# Redesigning a minibinder against a beta-lactamase

The target was a beta-lactamase from Campylobacterota, possibly a single domain of it.

Target sequence: MIQKAVDMFEKDRYEEALPIFKQLAKDGNAEAMYYLGMMYYEGWGVEKDEKAAVEWWKKANRRGSLDAKYMLQIICATSSVFARE

Starting minibinder: MIDLEEVKKLAEEKELSKIGKMRLLSAMHDILYNNTDNEELIEEFAEIVRANSSKDGVIEPIEKFKKILEKVEKYDEEKIAERLKEVIENAN

Here is the predicted structure of the unmutated complex.
């Protein structure tokens, strides 16, 4: 159940939440994909991996997650890196 | 009637969850995106969001948002604050 995993996540019980989010994401749950993205982005319960985070958020966004859309928008603000000068 | 100081009080009182915090920060970023063409200001706040994504509090990001918003040529603070109040009330 997504809410059970979210409650664990909010209590910093990342190792307990992770397998639940993974199964829900495998089942197509966009909210779970969003949380996996946050976990990879921050290194919560997994080794930090921004590339994996972006891929999870792309999947979530394709399935209608506005939270993921906004995270991609914030991360892609760094796509102006070539305009840093 | 409502201003960004009231938004700070509401955010502190609400005790936002991790996702609630990120929804608030994302809304502030979106507001800048829609209220200025100044990409440097938008990126300045995006950096603040990224630096604060693992932290519990929202007060410092709100204060920095206020400072950045003051550099925007034209904005309606009451409408911005009303949007952020709604976000806070529905965030968790």
């Amino acid at each position: 159940m997504i809410q059970k995993a979210v409650d664990m996540f909010e209590k910093d019980r990342y190792e307990e939440a992770l397998p639940i989010f993974k199964q829900l994401a495998k089942d197509g749950n966009a909210e779970a994909m969003y949380y996996l993205g946050m976990m990879y982005y921050e290194g919560w319960g997994v080794e930090k991996d921004e590339k994996a985070a972006v891929e999870w958020w792309k999947k979530a966004n394709r399935r209608g997650s506005l939270d993921a859309k906004y995270m991609l928008q914030i991360i892609c603000a760094t796509s102006s890196v070539f305009a840093r000068e | 009637m409502i201003d960004l100081e009231e938004v700070k009080k509401l955010a502190e009182e609400k005790e936002l969850s991790k996702i609630g915090k990120m929804r608030l920060l994302s809304a502030m970023h979106d507001i800048l995106y829609n209220n200025t063409d100044n990409e440097e200001l938008i990126e300045e706040f995006a950096e603040i969001v990224r630096a604060n994504s693992s932290k519990d509090g929202v007060i410092e990001p709100i204060e920095k948002f206020k400072k950045i918003l003051e550099k925007v040529e034209k904005y309606d603070e009451e409408k911005i604050a009303e949007r952020l109040k709604e976000v806070i009330e529905n965030a968790n």

Every structure and binding effect described here was computed, and none was measured.

## K18H

K18, in the binder's second helix, lay against the target's F9, E10, Y14 and W44, with a salt bridge to D12 and a backbone hydrogen bond to E10. With histidine there, predicted affinity fell. H18 kept only the W44 contact, probably because a shorter, mostly neutral side chain could not match lysine's reach and charge.

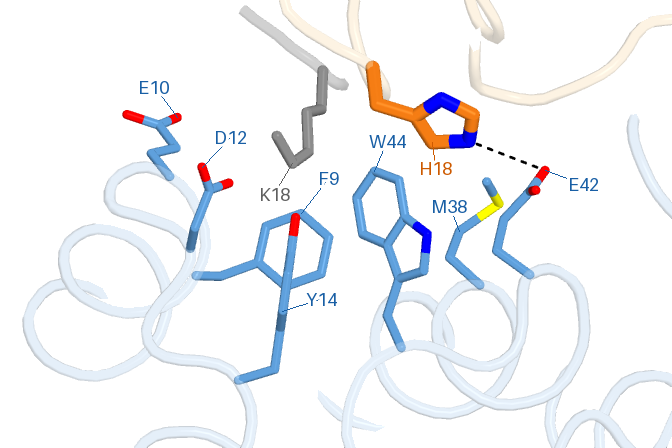
K18H near the target's F9, E10, D12, Y14 and W44, with the old side chain gray, the new one orange and target residues blue. Only one of the repeated predictions is pictured each time, with dashes for its possible hydrogen bonds; the description keeps to bonds found in a majority of the models.

## H29F

Farther along that helix, H29 rested on the target's I74. Changing it to phenylalanine was predicted to be neutral. The new ring also reached target residues Q73 and A77, but the wider contact brought no evident advantage, and the starting design remained the current lead.

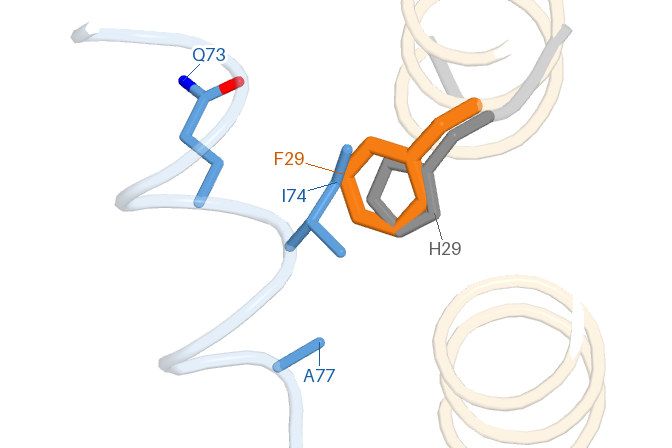
H29F beside the target's Q73, I74 and A77.

## S17N

The binder's S17, in the loop just before the second helix, touched the target's E10. The asparagine variant was a better predicted binder and became the current lead. N17 touched the same glutamate, so the contacts did not explain the gain.

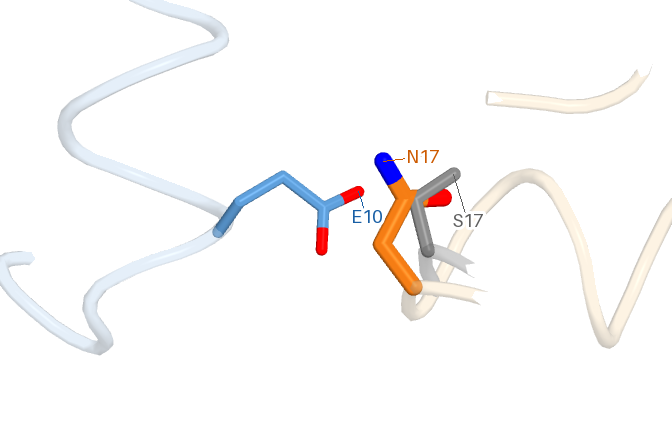
S17N next to the target's E10.

## D30A and A46S

This variant changed D30, which met the target's Y70, and A46, which grazed the target's I74 from the binder's third helix. Predicted affinity held about level, and neither change was kept.

A30 still met Y70, while S46 touched the target's T78. Elsewhere, the binder's R23 gained a salt bridge to target E31, and its R50 lost a hydrogen bond to the I74 backbone. Gains and losses may have cancelled.

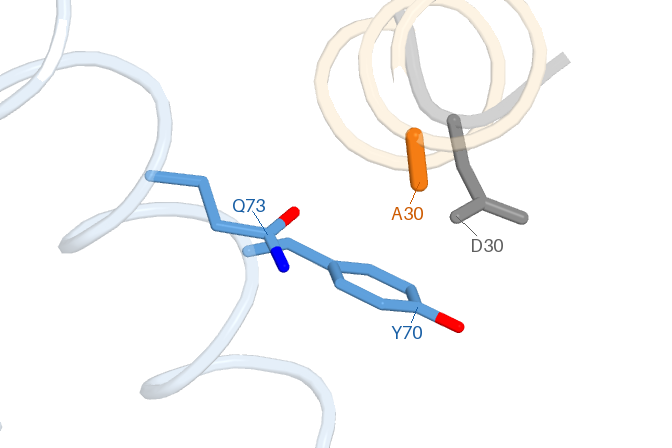
D30A with the target's Y70 and Q73.

## K18S

Serine replaced the binder lysine that spanned the target's F9, E10, Y14 and W44 and paired with D12. The predicted effect was strongly negative. S18 made no lasting contact, and hydrogen bonds from the binder's I19 and S53 to the target's E10 and E42 disappeared too. This suggested that lysine also steadied other parts of the interface.

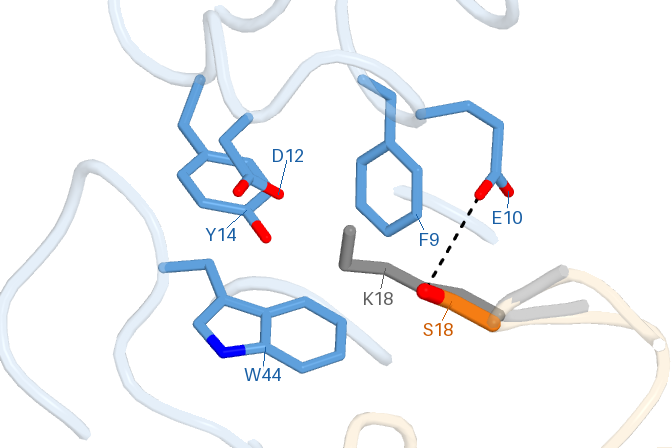
K18S among the target's F9, E10, D12, Y14 and W44.

## S53Y

S53, in a binder loop, formed a hydrogen bond with the target's E42. Tyrosine at this position made a poorer predicted binder. Y53 leaned on target residues Y41 and M71 but gave up the hydrogen bond, while the binder's M22 moved from M71 to the target's M38 and W44. The bulky ring apparently did not repay the loss of a small polar contact.

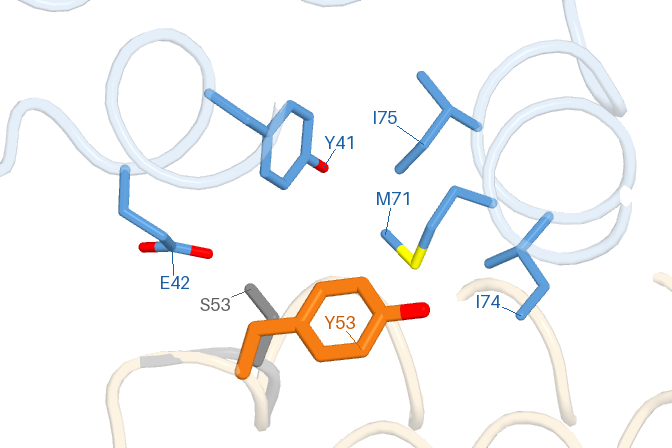
S53Y near the target's Y41, E42 and M71.

## H29M

In the current lead, H29 touched the target's Q73 and I74. Methionine in its place was predicted to be deleterious. M29 retained only I74, although the binder's Y33 gained a hydrogen bond to the Q73 backbone. Since phenylalanine had been tolerated, a flat ring may have suited this surface better than a flexible chain.

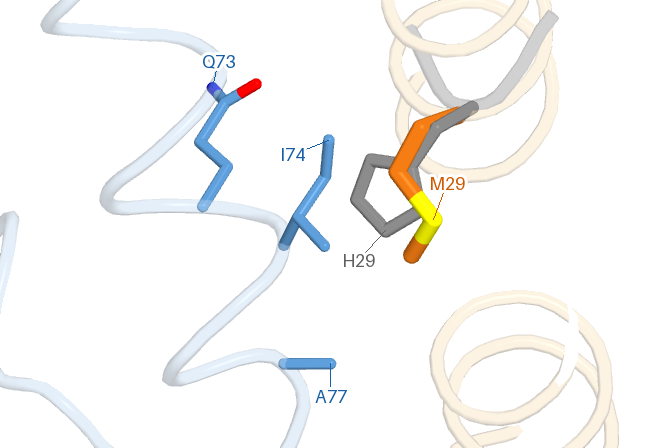
H29M alongside the target's Q73, I74 and A77.

## A46V and S54N

Both binder positions made only faint contact, A46 with the target's I74 and the loop residue S54 with its E42 and W44. With valine and asparagine in place, predicted affinity fell.

V46 settled against I74, and N54 formed a hydrogen bond with W44. The binder's R50 gained a salt bridge to target E50 but lost its hold on the I74 backbone and I75. Valine may have crowded R50, though the changes' effects could not be separated.

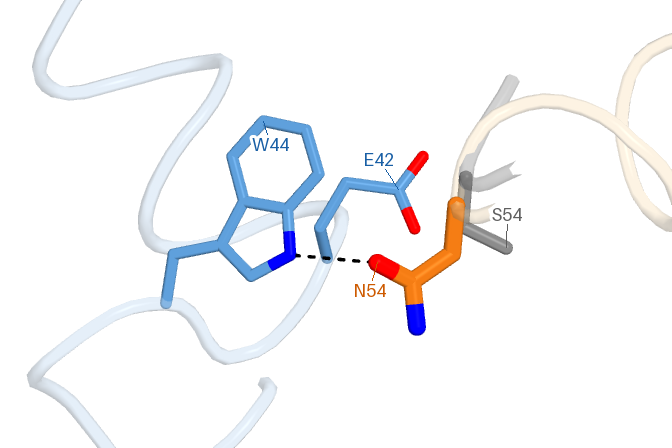
S54N beside the target's E42 and W44.

## K18G

Glycine removed the binder side chain that lay across the target's F9, E10, Y14 and W44 and reached D12. Predicted affinity dropped sharply. G18 had no stable contact, the binder shifted on the target, and its I19 and S53 lost their hydrogen bonds. As with serine, the likely cause was an abandoned aromatic patch and a missing salt bridge.

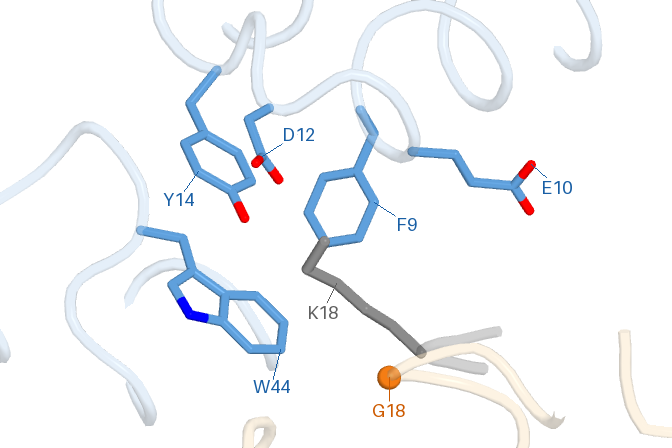
K18G with the target's F9, E10, D12, Y14 and W44.

## K18A and S53R

Alanine replaced K18 at the target's aromatic patch and D12, while arginine replaced S53, the partner of target E42. Together they had a negative predicted effect.

A18 touched only the target's W44, and R53 sat near the target's K48, where like charges would repel. The binder's N17 and I19 also lost interactions with target E10. Either change could have contributed.

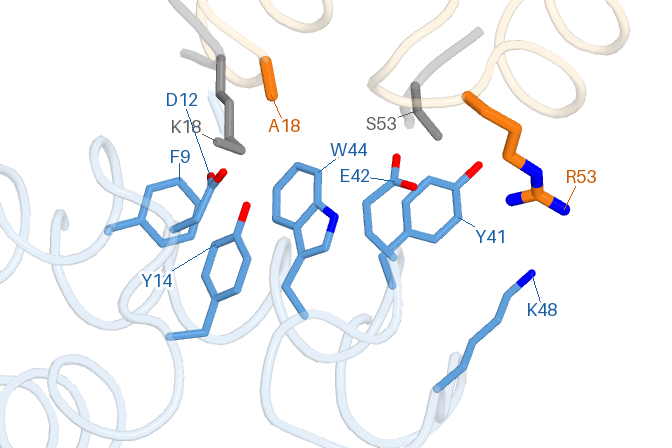
K18A and S53R with the target's D12, E42, W44 and K48.

## R23Y

R23, in the binder's second helix, lay against the target's D67 and formed a salt bridge with it. The tyrosine variant was a far poorer predicted binder. It could not be placed reliably on the target, so its contacts were unknown. Tyrosine lacks a positive charge, which suggested that the salt bridge had helped position the binder, though the ring may also have fitted badly.

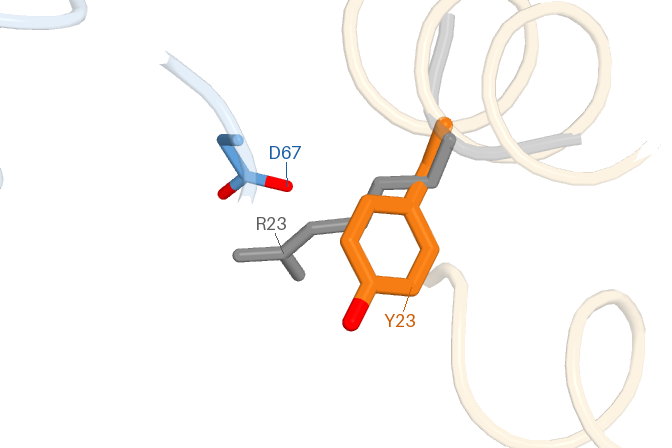
R23Y near the target's D67, with the variant laid onto the earlier design's pose.

## Y33W

The binder's Y33, also in the second helix, only brushed the target's Q73. Tryptophan left predicted affinity essentially unchanged and was not adopted. W33 skimmed target residues Q73, A77 and S80, probably too lightly for the larger ring to matter.

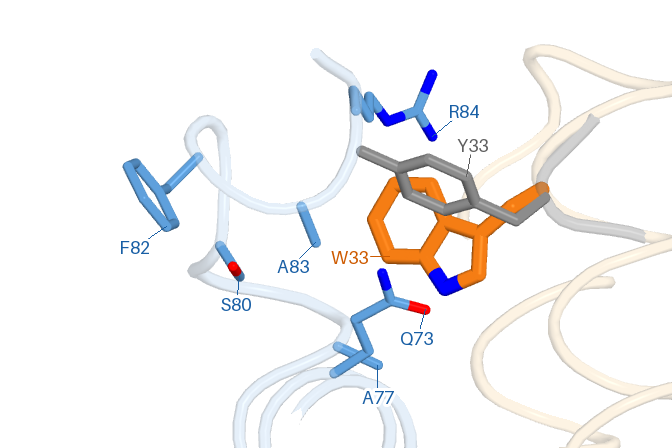
Y33W near the target's Q73, A77 and S80.

## S26F and A46V

S26 met the target's Y70 from the binder's second helix, and A46 lay at the edge of target I74. Changing them to phenylalanine and valine was predicted to be deleterious.

F26 spread over the target's D67, Y70, M71 and I74, while V46 stayed marginal. However, the binder's H29 and D30 lost touch with target Q73 and Y70, and its R50 switched hydrogen-bond partners. The added bulk may have disturbed its neighbors, but neither change was tested alone.

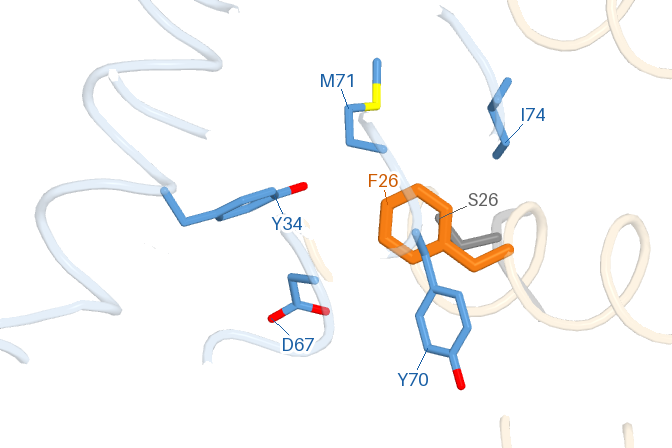
S26F among the target's D67, Y70, M71 and I74.

## H29F with N17 in place

Phenylalanine again replaced H29, which contacted the target's Q73 and I74 in the current lead. The predicted effect was neutral, and histidine stayed. F29 added the target's A77 as before, reinforcing the impression that extra contact there offered little.

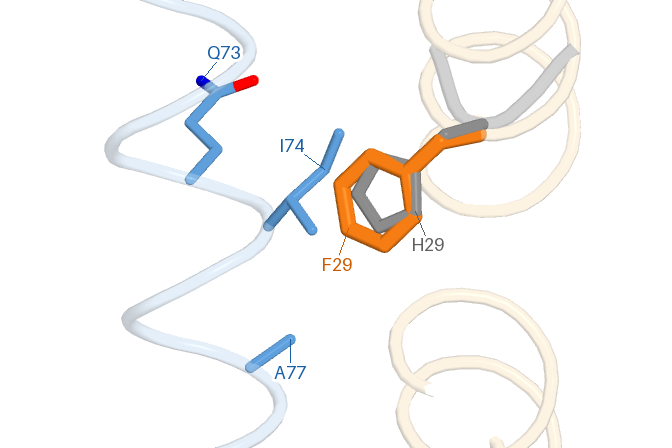
H29F with the target's Q73, I74 and A77.

## M22V

M22 extended from the binder's second helix to the target's M71. With valine, predicted affinity rose, and this variant became the current lead.

V22 contacted the target's M38 instead, as did the binder's I19. The binder's S54 also settled against target E42, and its R83 formed a hydrogen bond with target Y70. A compact hydrophobic side chain may have let the surfaces fit more closely.

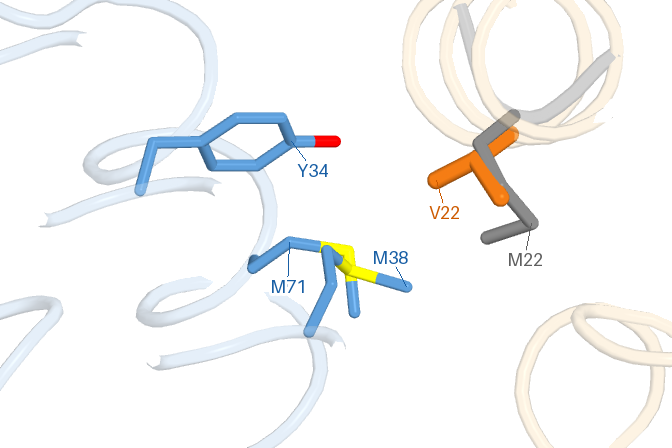
M22V near the target's Y34, M38 and M71.

## E43K and S54N

E43, in the binder's third helix, had no persistent contact with the target, while S54 rested on target E42 and W44. The pair of changes was predicted to be beneficial, and both were carried forward.

K43 only grazed the target's A77 and T78, and N54 kept serine's partners. Elsewhere, the binder's R23 gained a salt bridge to target E31, its A46 met target I74, and its R50 traded a hydrogen bond to the I74 backbone for one to target Y41. The gain may have been indirect, and neither change could be credited alone.

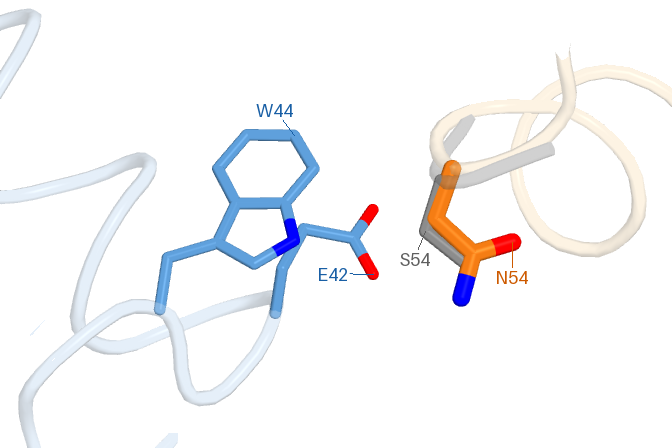
S54N next to the target's E42 and W44.

## What this target wants from a binder

The best design combined S17N, M22V, E43K and S54N. It was a far better predicted binder than the start, with a confidently modelled interface.

Final sequence: MIDLEEVKKLAEEKELNKIGKVRLLSAMHDILYNNTDNEELIKEFAEIVRANSNKDGVIEPIEKFKKILEKVEKYDEEKIAERLKEVIENAN

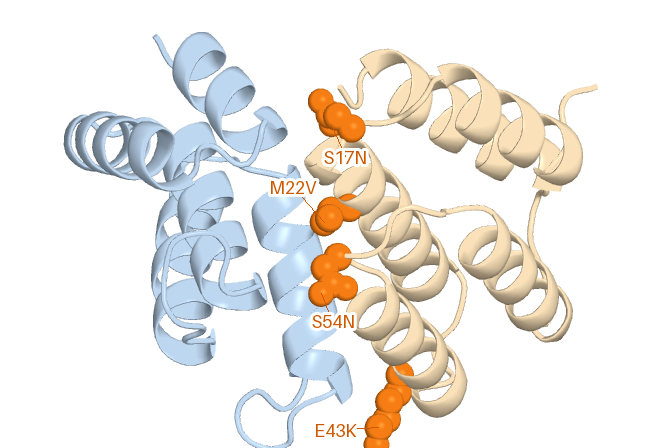
The final complex, with the target pale blue, the binder pale orange and side chains that differ from the start as orange spheres.

The predictions favored long, positively charged side chains at binder positions 18 and 23. K18 covered the target's F9, Y14 and W44 while pairing with D12, and R23 paired with the target's E31 and D67. Between them, the binder's I19 and a compact V22 supplied hydrophobic contact around target M38.

Elsewhere on the binder, the predictions favored asparagine at 17, a ring at 29, a small hydrogen-bonding residue at 53, and K43 together with N54. The binder's A46, V49 and R50 gathered around the target's I74.

The changes most strongly disfavored were serine or glycine at 18 and tyrosine at 23. Histidine at 18, methionine at 29 and tyrosine at 53 also lowered predicted affinity, as did K18A with S53R and both pairs containing A46V. Larger side chains often reached more of the target without improving predicted binding.